# Side-chain swaps in a minibinder against a DUF2147 protein

The site on this DUF2147 domain-containing protein from Pseudomonadota poses a mixed chemical problem. It consists mostly of strands, where leucine, valine, cysteine and tyrosine lie among charged and polar residues. A binder has to cover the nonpolar surface while leaving the polar groups with either water or a new partner.

Target sequence: MAVAQAAMPVTGTWLSADGGTKVRVSDCGGKLCGKVVWLNEPIDQSTGRPKTDKHNADAAKRTRPLLGVQVVQGMKPAGDNKWSGQIYNADDGKVYQANVTLVSENAMRVQGCVLGVLCKSQTWTRAD

Starting minibinder, 87 residues: SKHLTKNQKEIIRIYQGLEQAAKWQKNPGPNALSEEEKELSRRAVKELLKEFRRVYQEENGGAAVVFDMSDEEFLRLMKEYVKRLLQ

A model of the two together, with the target as the first chain:
């Protein structure tokens, strides 16, 4: 059964804080998922070929295109306009515990943490 | 080939996490931490370093000297300790 008014305001295409990546955020079974849909610099200058997931800890994944990589990994609801879970950072190949807060229609606070308590915050902006 | 104990794995995890947080402090990007967030981070680091010293002592035993070291001295020891574990 389709749910009327099922679209969450958090879904859509979001531009990373540094402007280098757009992530399509979608509802995946009541959670948030997100995959890379755009790169400001899609070609790896060192090889002349499209960027790959070359820093991934799994060697079998290092040749896959960076476009399409799932970076928001099934984040669970954690309160009003808040989600908690994991975000993958392809720049260093690491998964971080993360919190997302939808601050306004067009601004999402993304907070990535190490050791549970030492965090960095970024603001992603709506790009669709 | 390396067989690491539970505490050795925890020591590596804590050290690498602190190293990553220090990198974030140097390069905060477009959204720097508020003064309140900086204070919470300092408090969290203080408590984490107490636990870190305890884990090291539990794994390696020996003199209580690691509790008397400054944080800077202790982290230098941990850098070398983690380096050896990863070789």

Nothing here is measured in an assay; the structures and the effects on binding are all computed. Each trial modifies the best design so far and is compared with it. Swaps always refer to binder residues.

Trial 1. S41N is predicted to bind far more tightly. In helix 2 of the binder, S41 only grazes target L118, whereas asparagine packs against that leucine and hydrogen-bonds to the backbone of target C119. Binder L48 also gains contact with target V117. The longer side chain probably brings its amide within reach of a strand backbone that serine misses. The swap is carried forward.

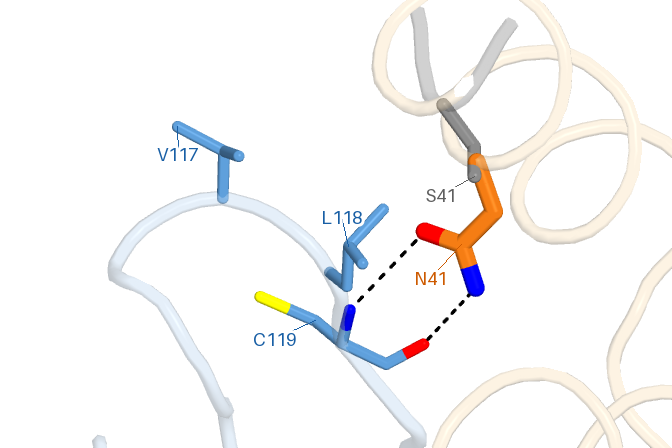
S41N beside target V117, L118 and C119, with the old side chain in gray, the new one in orange and target residues in blue. Throughout, dashed lines are the polar contacts of just the one model drawn; the text goes by what most predictions agree on, which may be fewer bonds.

Trial 2. P30A with A44E is predicted to be tolerated, leaving binding about the same. The binder's loop proline has no stable contact, and alanine merely brushes target A17 and D18. In helix 2, glutamate rests against target V117 as A44 does, with no evident partner for its charge. Neither swap is kept.

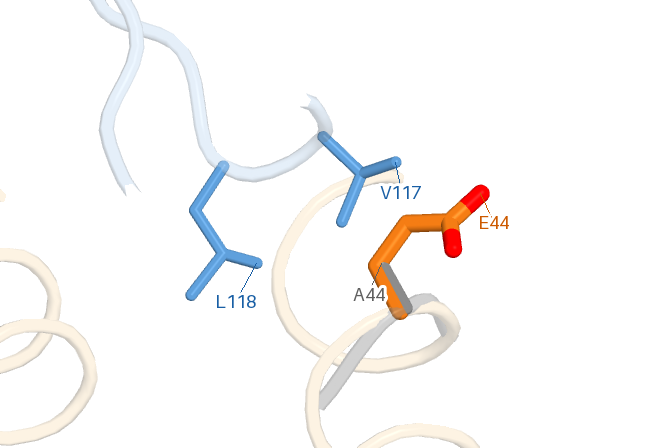
A44E with target V117 and L118.

Trial 3. A21L and L48F together are predicted to be damaging. Position 21 in helix 1 meets target L118 with either side chain. In helix 2, L48 touches target L115, V117 and L118, but phenylalanine misses L118. Binder A44 loses target V117, while binder E37 picks up target K120. Added bulk may spoil the fit around the target leucine, though neither swap can be singled out. Both are dropped.

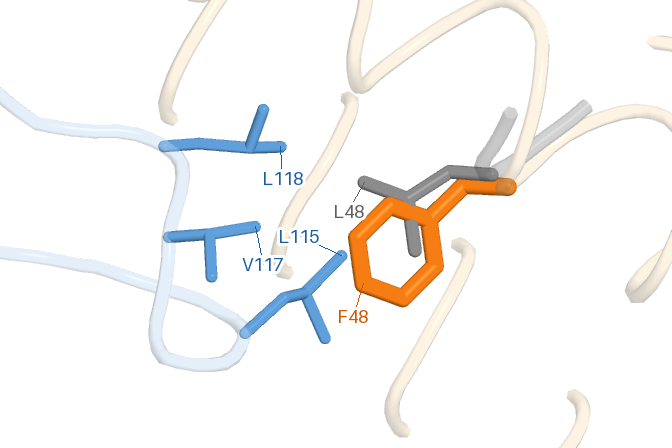
L48F with target L115, V117 and L118.

Trial 4. With W24Y and N41I, the design is predicted to bind far more weakly. W24, in helix 1, lies across target Y96, C113, V114, L118, C119 and K120, and binder N41 bonds to the target backbone at C119. The variant cannot be placed reliably, so its contacts are unknown. Tyrosine has a smaller ring and isoleucine has no hydrogen-bonding side chain, and either difference could matter. The pair is discarded.

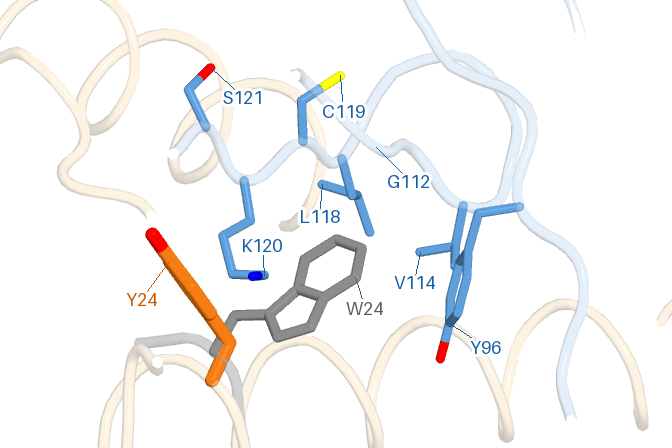
W24Y laid onto the earlier design's pose, with target residues including Y96, V114, C119 and K120.

Trial 5. G17I is predicted to be severely damaging. The glycine, in helix 1, sits just within reach of target V114, L115 and L118. No dependable bound arrangement emerges for the variant. A plausible reading is that the helix passes too close to the target here to accommodate a bulky, branched side chain. Glycine stays.

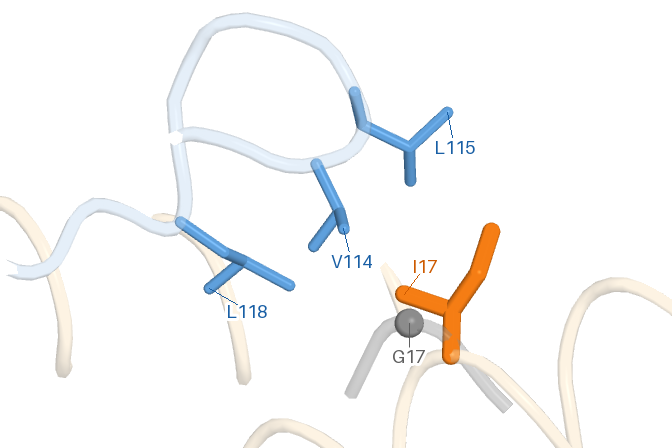
G17I with target V114, L115 and L118.

Trial 6. Q20I plus A44N is predicted to be advantageous. In helix 1, Q20 hydrogen-bonds to target Y96 and touches V114; isoleucine gives up the bond but packs against target K94, Y96 and V114. In helix 2, asparagine keeps alanine's contact with target V117 and adds a hydrogen bond to its backbone. The gain could come from wider nonpolar contact, the new bond or both. Both swaps join the best design so far.

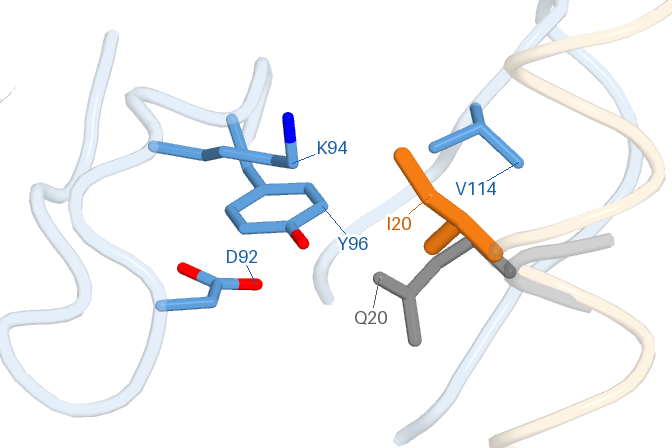
Q20I with target D92, K94, Y96 and V114.

Trial 7. Much weaker binding is predicted for V45K with F52L. V45, in helix 2, sits against target L118, which lysine hardly reaches. Position 52, further along that helix, has no consistent target contact before or after. Binder L18, E37 and L48 lose contacts with target L115, the S121 backbone and V117, respectively, although binder N31 gains target Q122. A charge beside leucine is a likely cost, but F52L might also disturb the binder's own fold. Neither is retained.

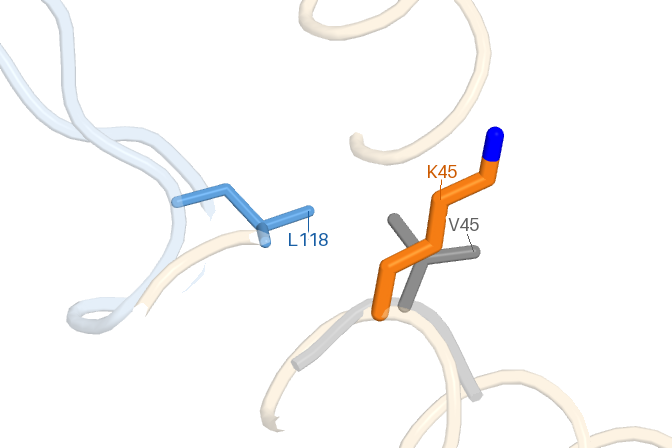
V45K with target L118.

Trial 8. W24T is predicted to weaken binding greatly. In the best design so far, the tryptophan spans target Y96, G112, C113, V114, C119 and K120. The threonine variant has no trustworthy placement on the target. Since this swap is made alone, it suggests that the broad indole ring is an anchor that a small side chain cannot replace. W24 remains.

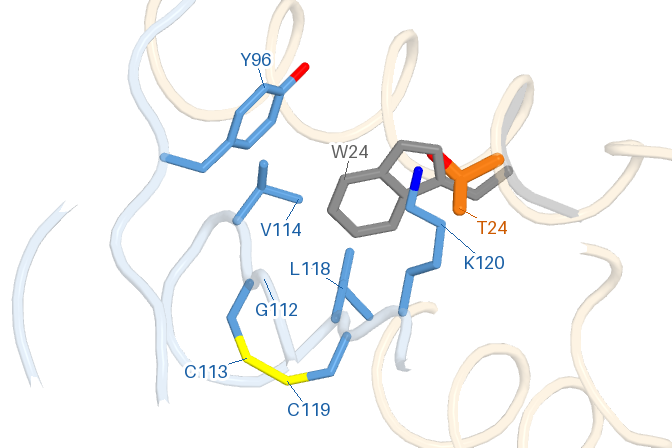
W24T laid onto the earlier design's pose, with target residues including Y96, G112, C113 and C119.

Trial 9. The combination of I20S and L48I is predicted to bind more weakly. Serine trades isoleucine's packing against target K94, Y96 and V114 for a hydrogen bond to K94. At binder position 48, isoleucine holds target L115 and L118 but lets go of V117, and binder W24 loses target G112. Both swaps reduce nonpolar contact, so either may contribute. They are set aside.

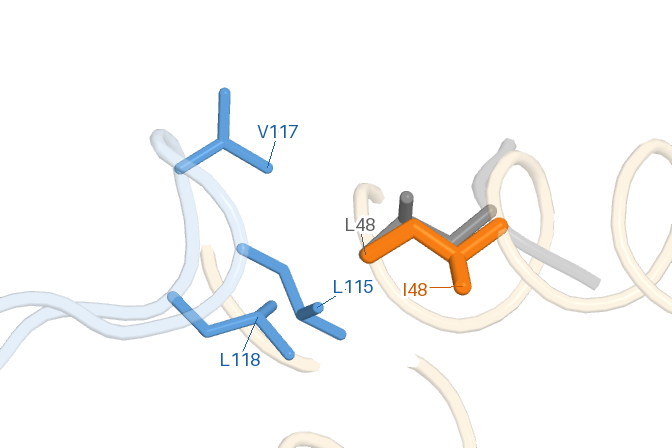
L48I with target L115, V117 and L118.

Trial 10. I20M is predicted to be highly damaging. Where isoleucine packs against target K94, Y96 and V114, methionine only skims those residues and target D92. Binder W24 again loses target G112. Hydrophobicity alone therefore seems insufficient, and the compact, branched isoleucine may fit this surface better than a long, flexible chain. I20 is kept.

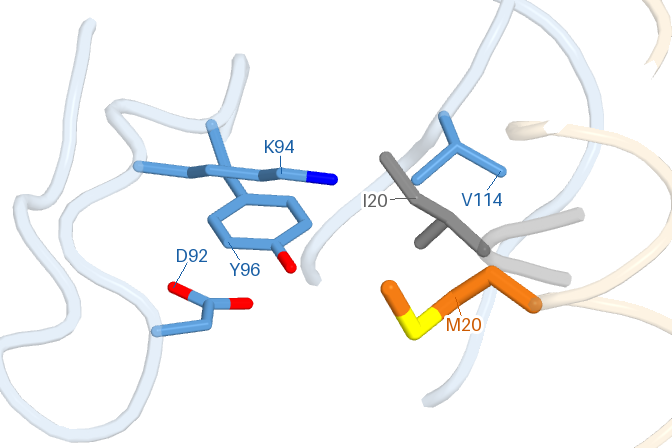
I20M with target D92, K94, Y96 and V114.

Trial 11. For L33R, the prediction is far weaker binding. L33, in the loop between the binder's first two helices, leans on target K120, while arginine finds no lasting contact. Binder L18 also loses target L115. Lost packing and repulsion from the target lysine are both plausible causes. The swap is not adopted.

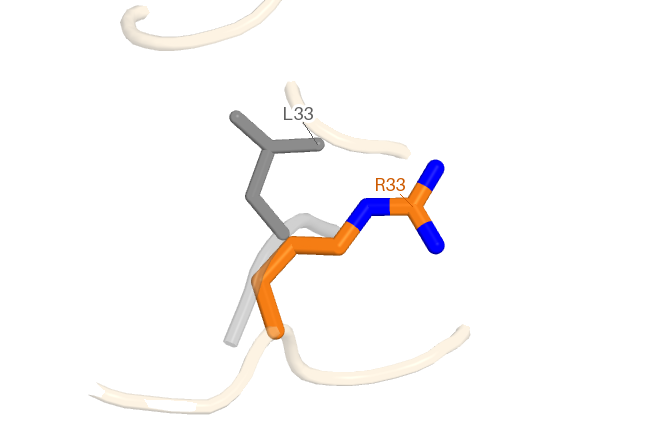
L33R with the old binder laid onto the new pose and no target residue close enough to be drawn.

Trial 12. N27E with L33V is predicted to bind more tightly. Both positions are in the binder's loop. N27 scarcely meets target K120, whereas glutamate forms a salt bridge with it, and valine preserves leucine's packing against the same lysine. Binder E37 gains a hydrogen bond to target Q111 and contact with K120. Charge pairing is an attractive explanation, but the swaps are not tested separately. Both are carried forward.

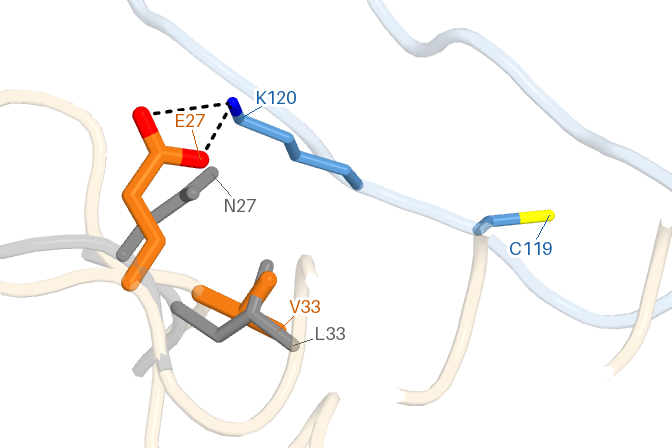
L33V and N27E with target C119 and K120.

Trial 13. E37R is predicted to be damaging. From helix 2, the glutamate forms a salt bridge with target R109, hydrogen-bonds to target Q111 and to the side chain and backbone of S121, and packs against target K120 and S121. Arginine replaces all of this with a contact to target C119. This polar patch appears to suit a carboxylate, which accepts hydrogen bonds and offsets the nearby positive charges. E37 stays.

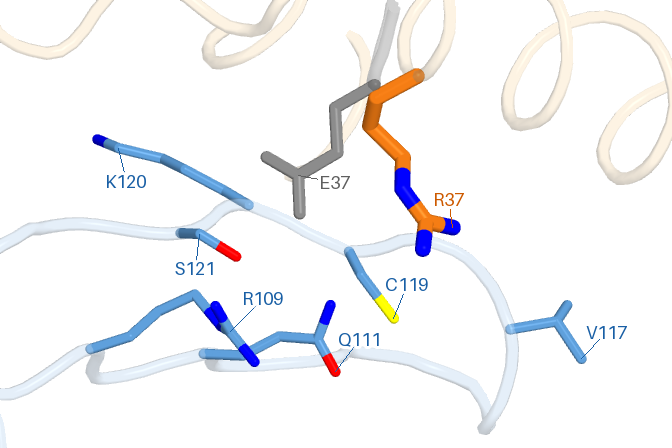
E37R with target residues including R109, Q111, C119 and S121.

Trial 14. With W24M, the design is predicted to bind more weakly. Methionine touches target L118, C119 and K120, but gives up tryptophan's contacts with target Y96, G112, C113 and V114. Hydrogen bonds from binder N31 to target D18 and from binder E37 to target Q111 also disappear. A slender nonpolar chain seems to do only part of the ring's job. The swap is dropped.

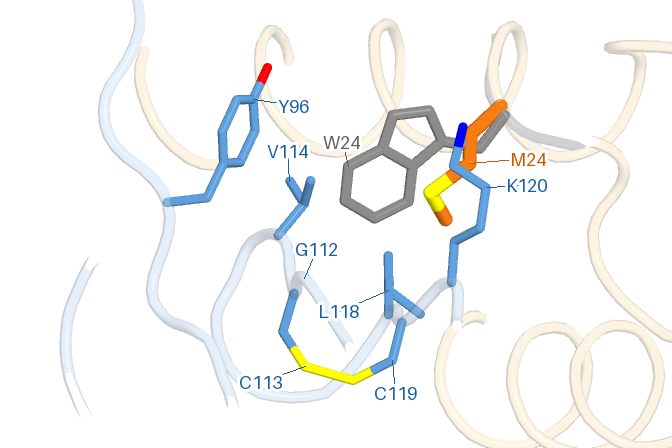
W24M with target residues including Y96, L118, C119 and K120.

Trial 15. L18Y is predicted to be tolerated, with essentially no change in binding. The helix 1 leucine packs against target L115, which tyrosine only brushes, and binder L48 loses target V117 and L118. The contacts do not explain why these losses carry no clear cost. The best design so far keeps L18.

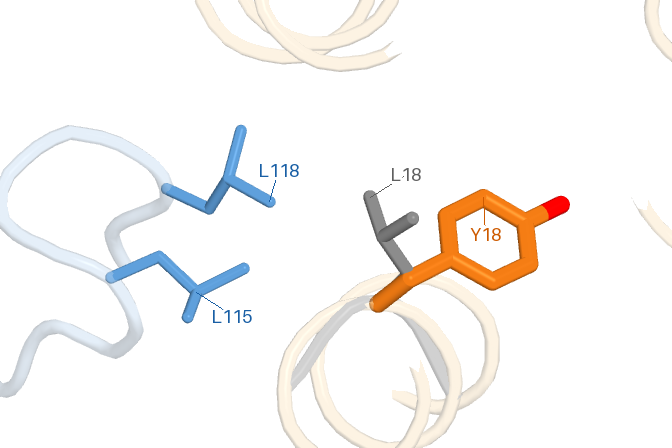
L18Y with target L115 and L118.

Trial 16. V33D and N41I are jointly predicted to be damaging. Aspartate retains valine's contact with target K120, adds a salt bridge to target R109, and both packs against and hydrogen-bonds to target S121. Isoleucine, however, loses asparagine's bond to the target C119 backbone and only grazes L118 and C119. Binder P30 gains target A17, while binder N31 loses its bond to target D18 and binder E37 loses target Q111 and K120. The missing backbone bond may outweigh the gains, or aspartate may compete with E37. Neither swap is kept.

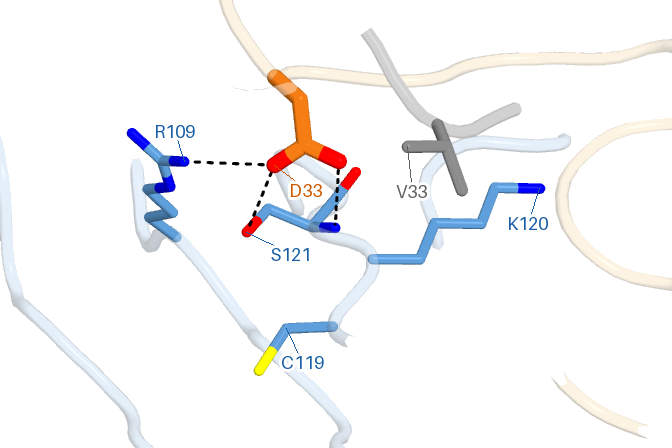
V33D with target R109, C119, K120 and S121, the old binder laid onto the new pose.

Trial 17. Weaker binding is predicted for A21F. Alanine and phenylalanine both contact target L118, so the ring finds no new partner. Binder P30 gains target A17, but binder N31 loses its bond to target D18 and binder E37 its salt bridge to target R109. Bulk here may shift the binder on the site, which would also fit the trial containing A21L. Alanine remains.

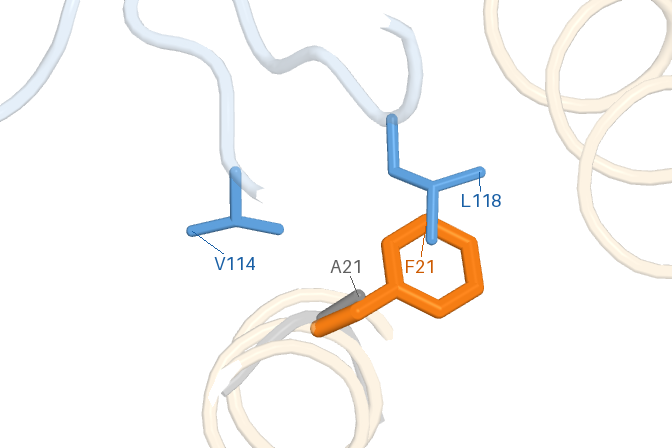
A21F with target V114 and L118.

Trial 18. L18R with W24F is predicted to be very damaging. Arginine keeps only a faint touch on target L115, where leucine packs. Phenylalanine reaches target L118, C119 and K120 but misses Y96, G112, C113 and V114, and binder L48 loses target V117. An aromatic ring alone does not appear to reproduce tryptophan's coverage, though the new charge beside a target leucine may share the blame. Both swaps are discarded.

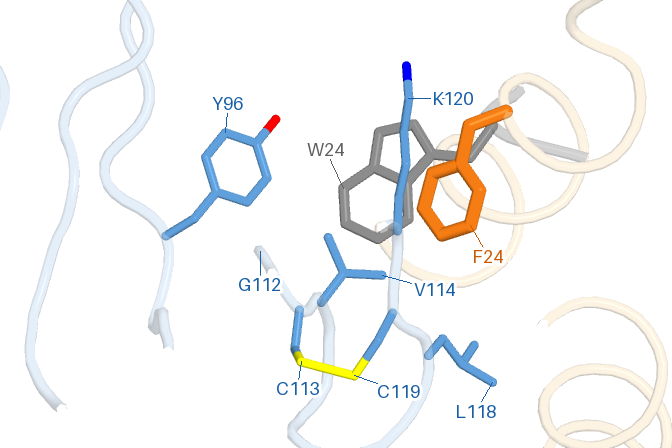
W24F with target residues including Y96, V114, L118 and K120.

Trial 19. The design with E37G and N44V is predicted to bind more weakly. Glycine retains none of glutamate's interactions with target R109, Q111, K120 and S121. Valine packs against target V117 and L118 but lacks asparagine's bond to the V117 backbone. Binder L18 and L48 both lose target L115. Either polar loss could matter, and glycine may also loosen helix 2. The pair is not adopted.

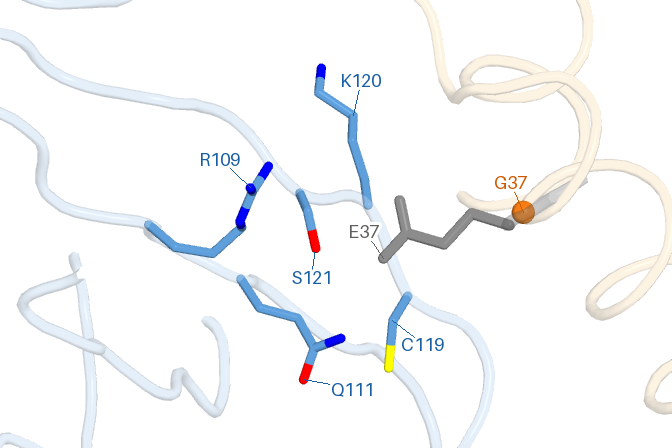
E37G with target R109, Q111, C119, K120 and S121.

The best design overall comes from trial 12 and carries Q20I, N27E, L33V, S41N and A44N. It is predicted to bind far more tightly than the start, and its interface is modelled with confidence.

Final sequence: SKHLTKNQKEIIRIYQGLEIAAKWQKEPGPNAVSEEEKELNRRNVKELLKEFRRVYQEENGGAAVVFDMSDEEFLRLMKEYVKRLLQ

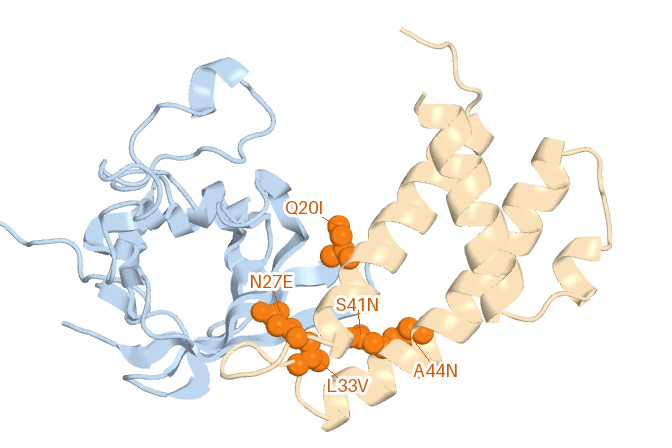
The whole final complex, with the target in pale blue, the binder in pale orange and the side chains that differ from the start as orange spheres.

The predictions favor a binder that fits closely over the target's nonpolar residues. On helix 1, that means tryptophan at 24 to span the surface from target Y96 to K120, a compact, branched isoleucine at 20, and small residues at 17 and 21. On helix 2, V45 and L48 between them cover target L115, V117 and L118, although the evidence for these positions comes from paired swaps. Binder position 18 accepts either leucine or tyrosine.

Around that core, the predictions favor polar side chains with definite partners. Asparagine at 41, bonded to the target C119 backbone, gives the only gain isolated by a single swap, and glutamate at 37 engages target R109, Q111 and S121. Asparagine at 44 for the target V117 backbone, and glutamate at 27 and valine at 33 for target K120, are supported as parts of pairs. The changes to avoid are shrinking binder residue 24, adding bulk at 17 or 21, putting methionine at 20, and placing positive charge at 33 or 37.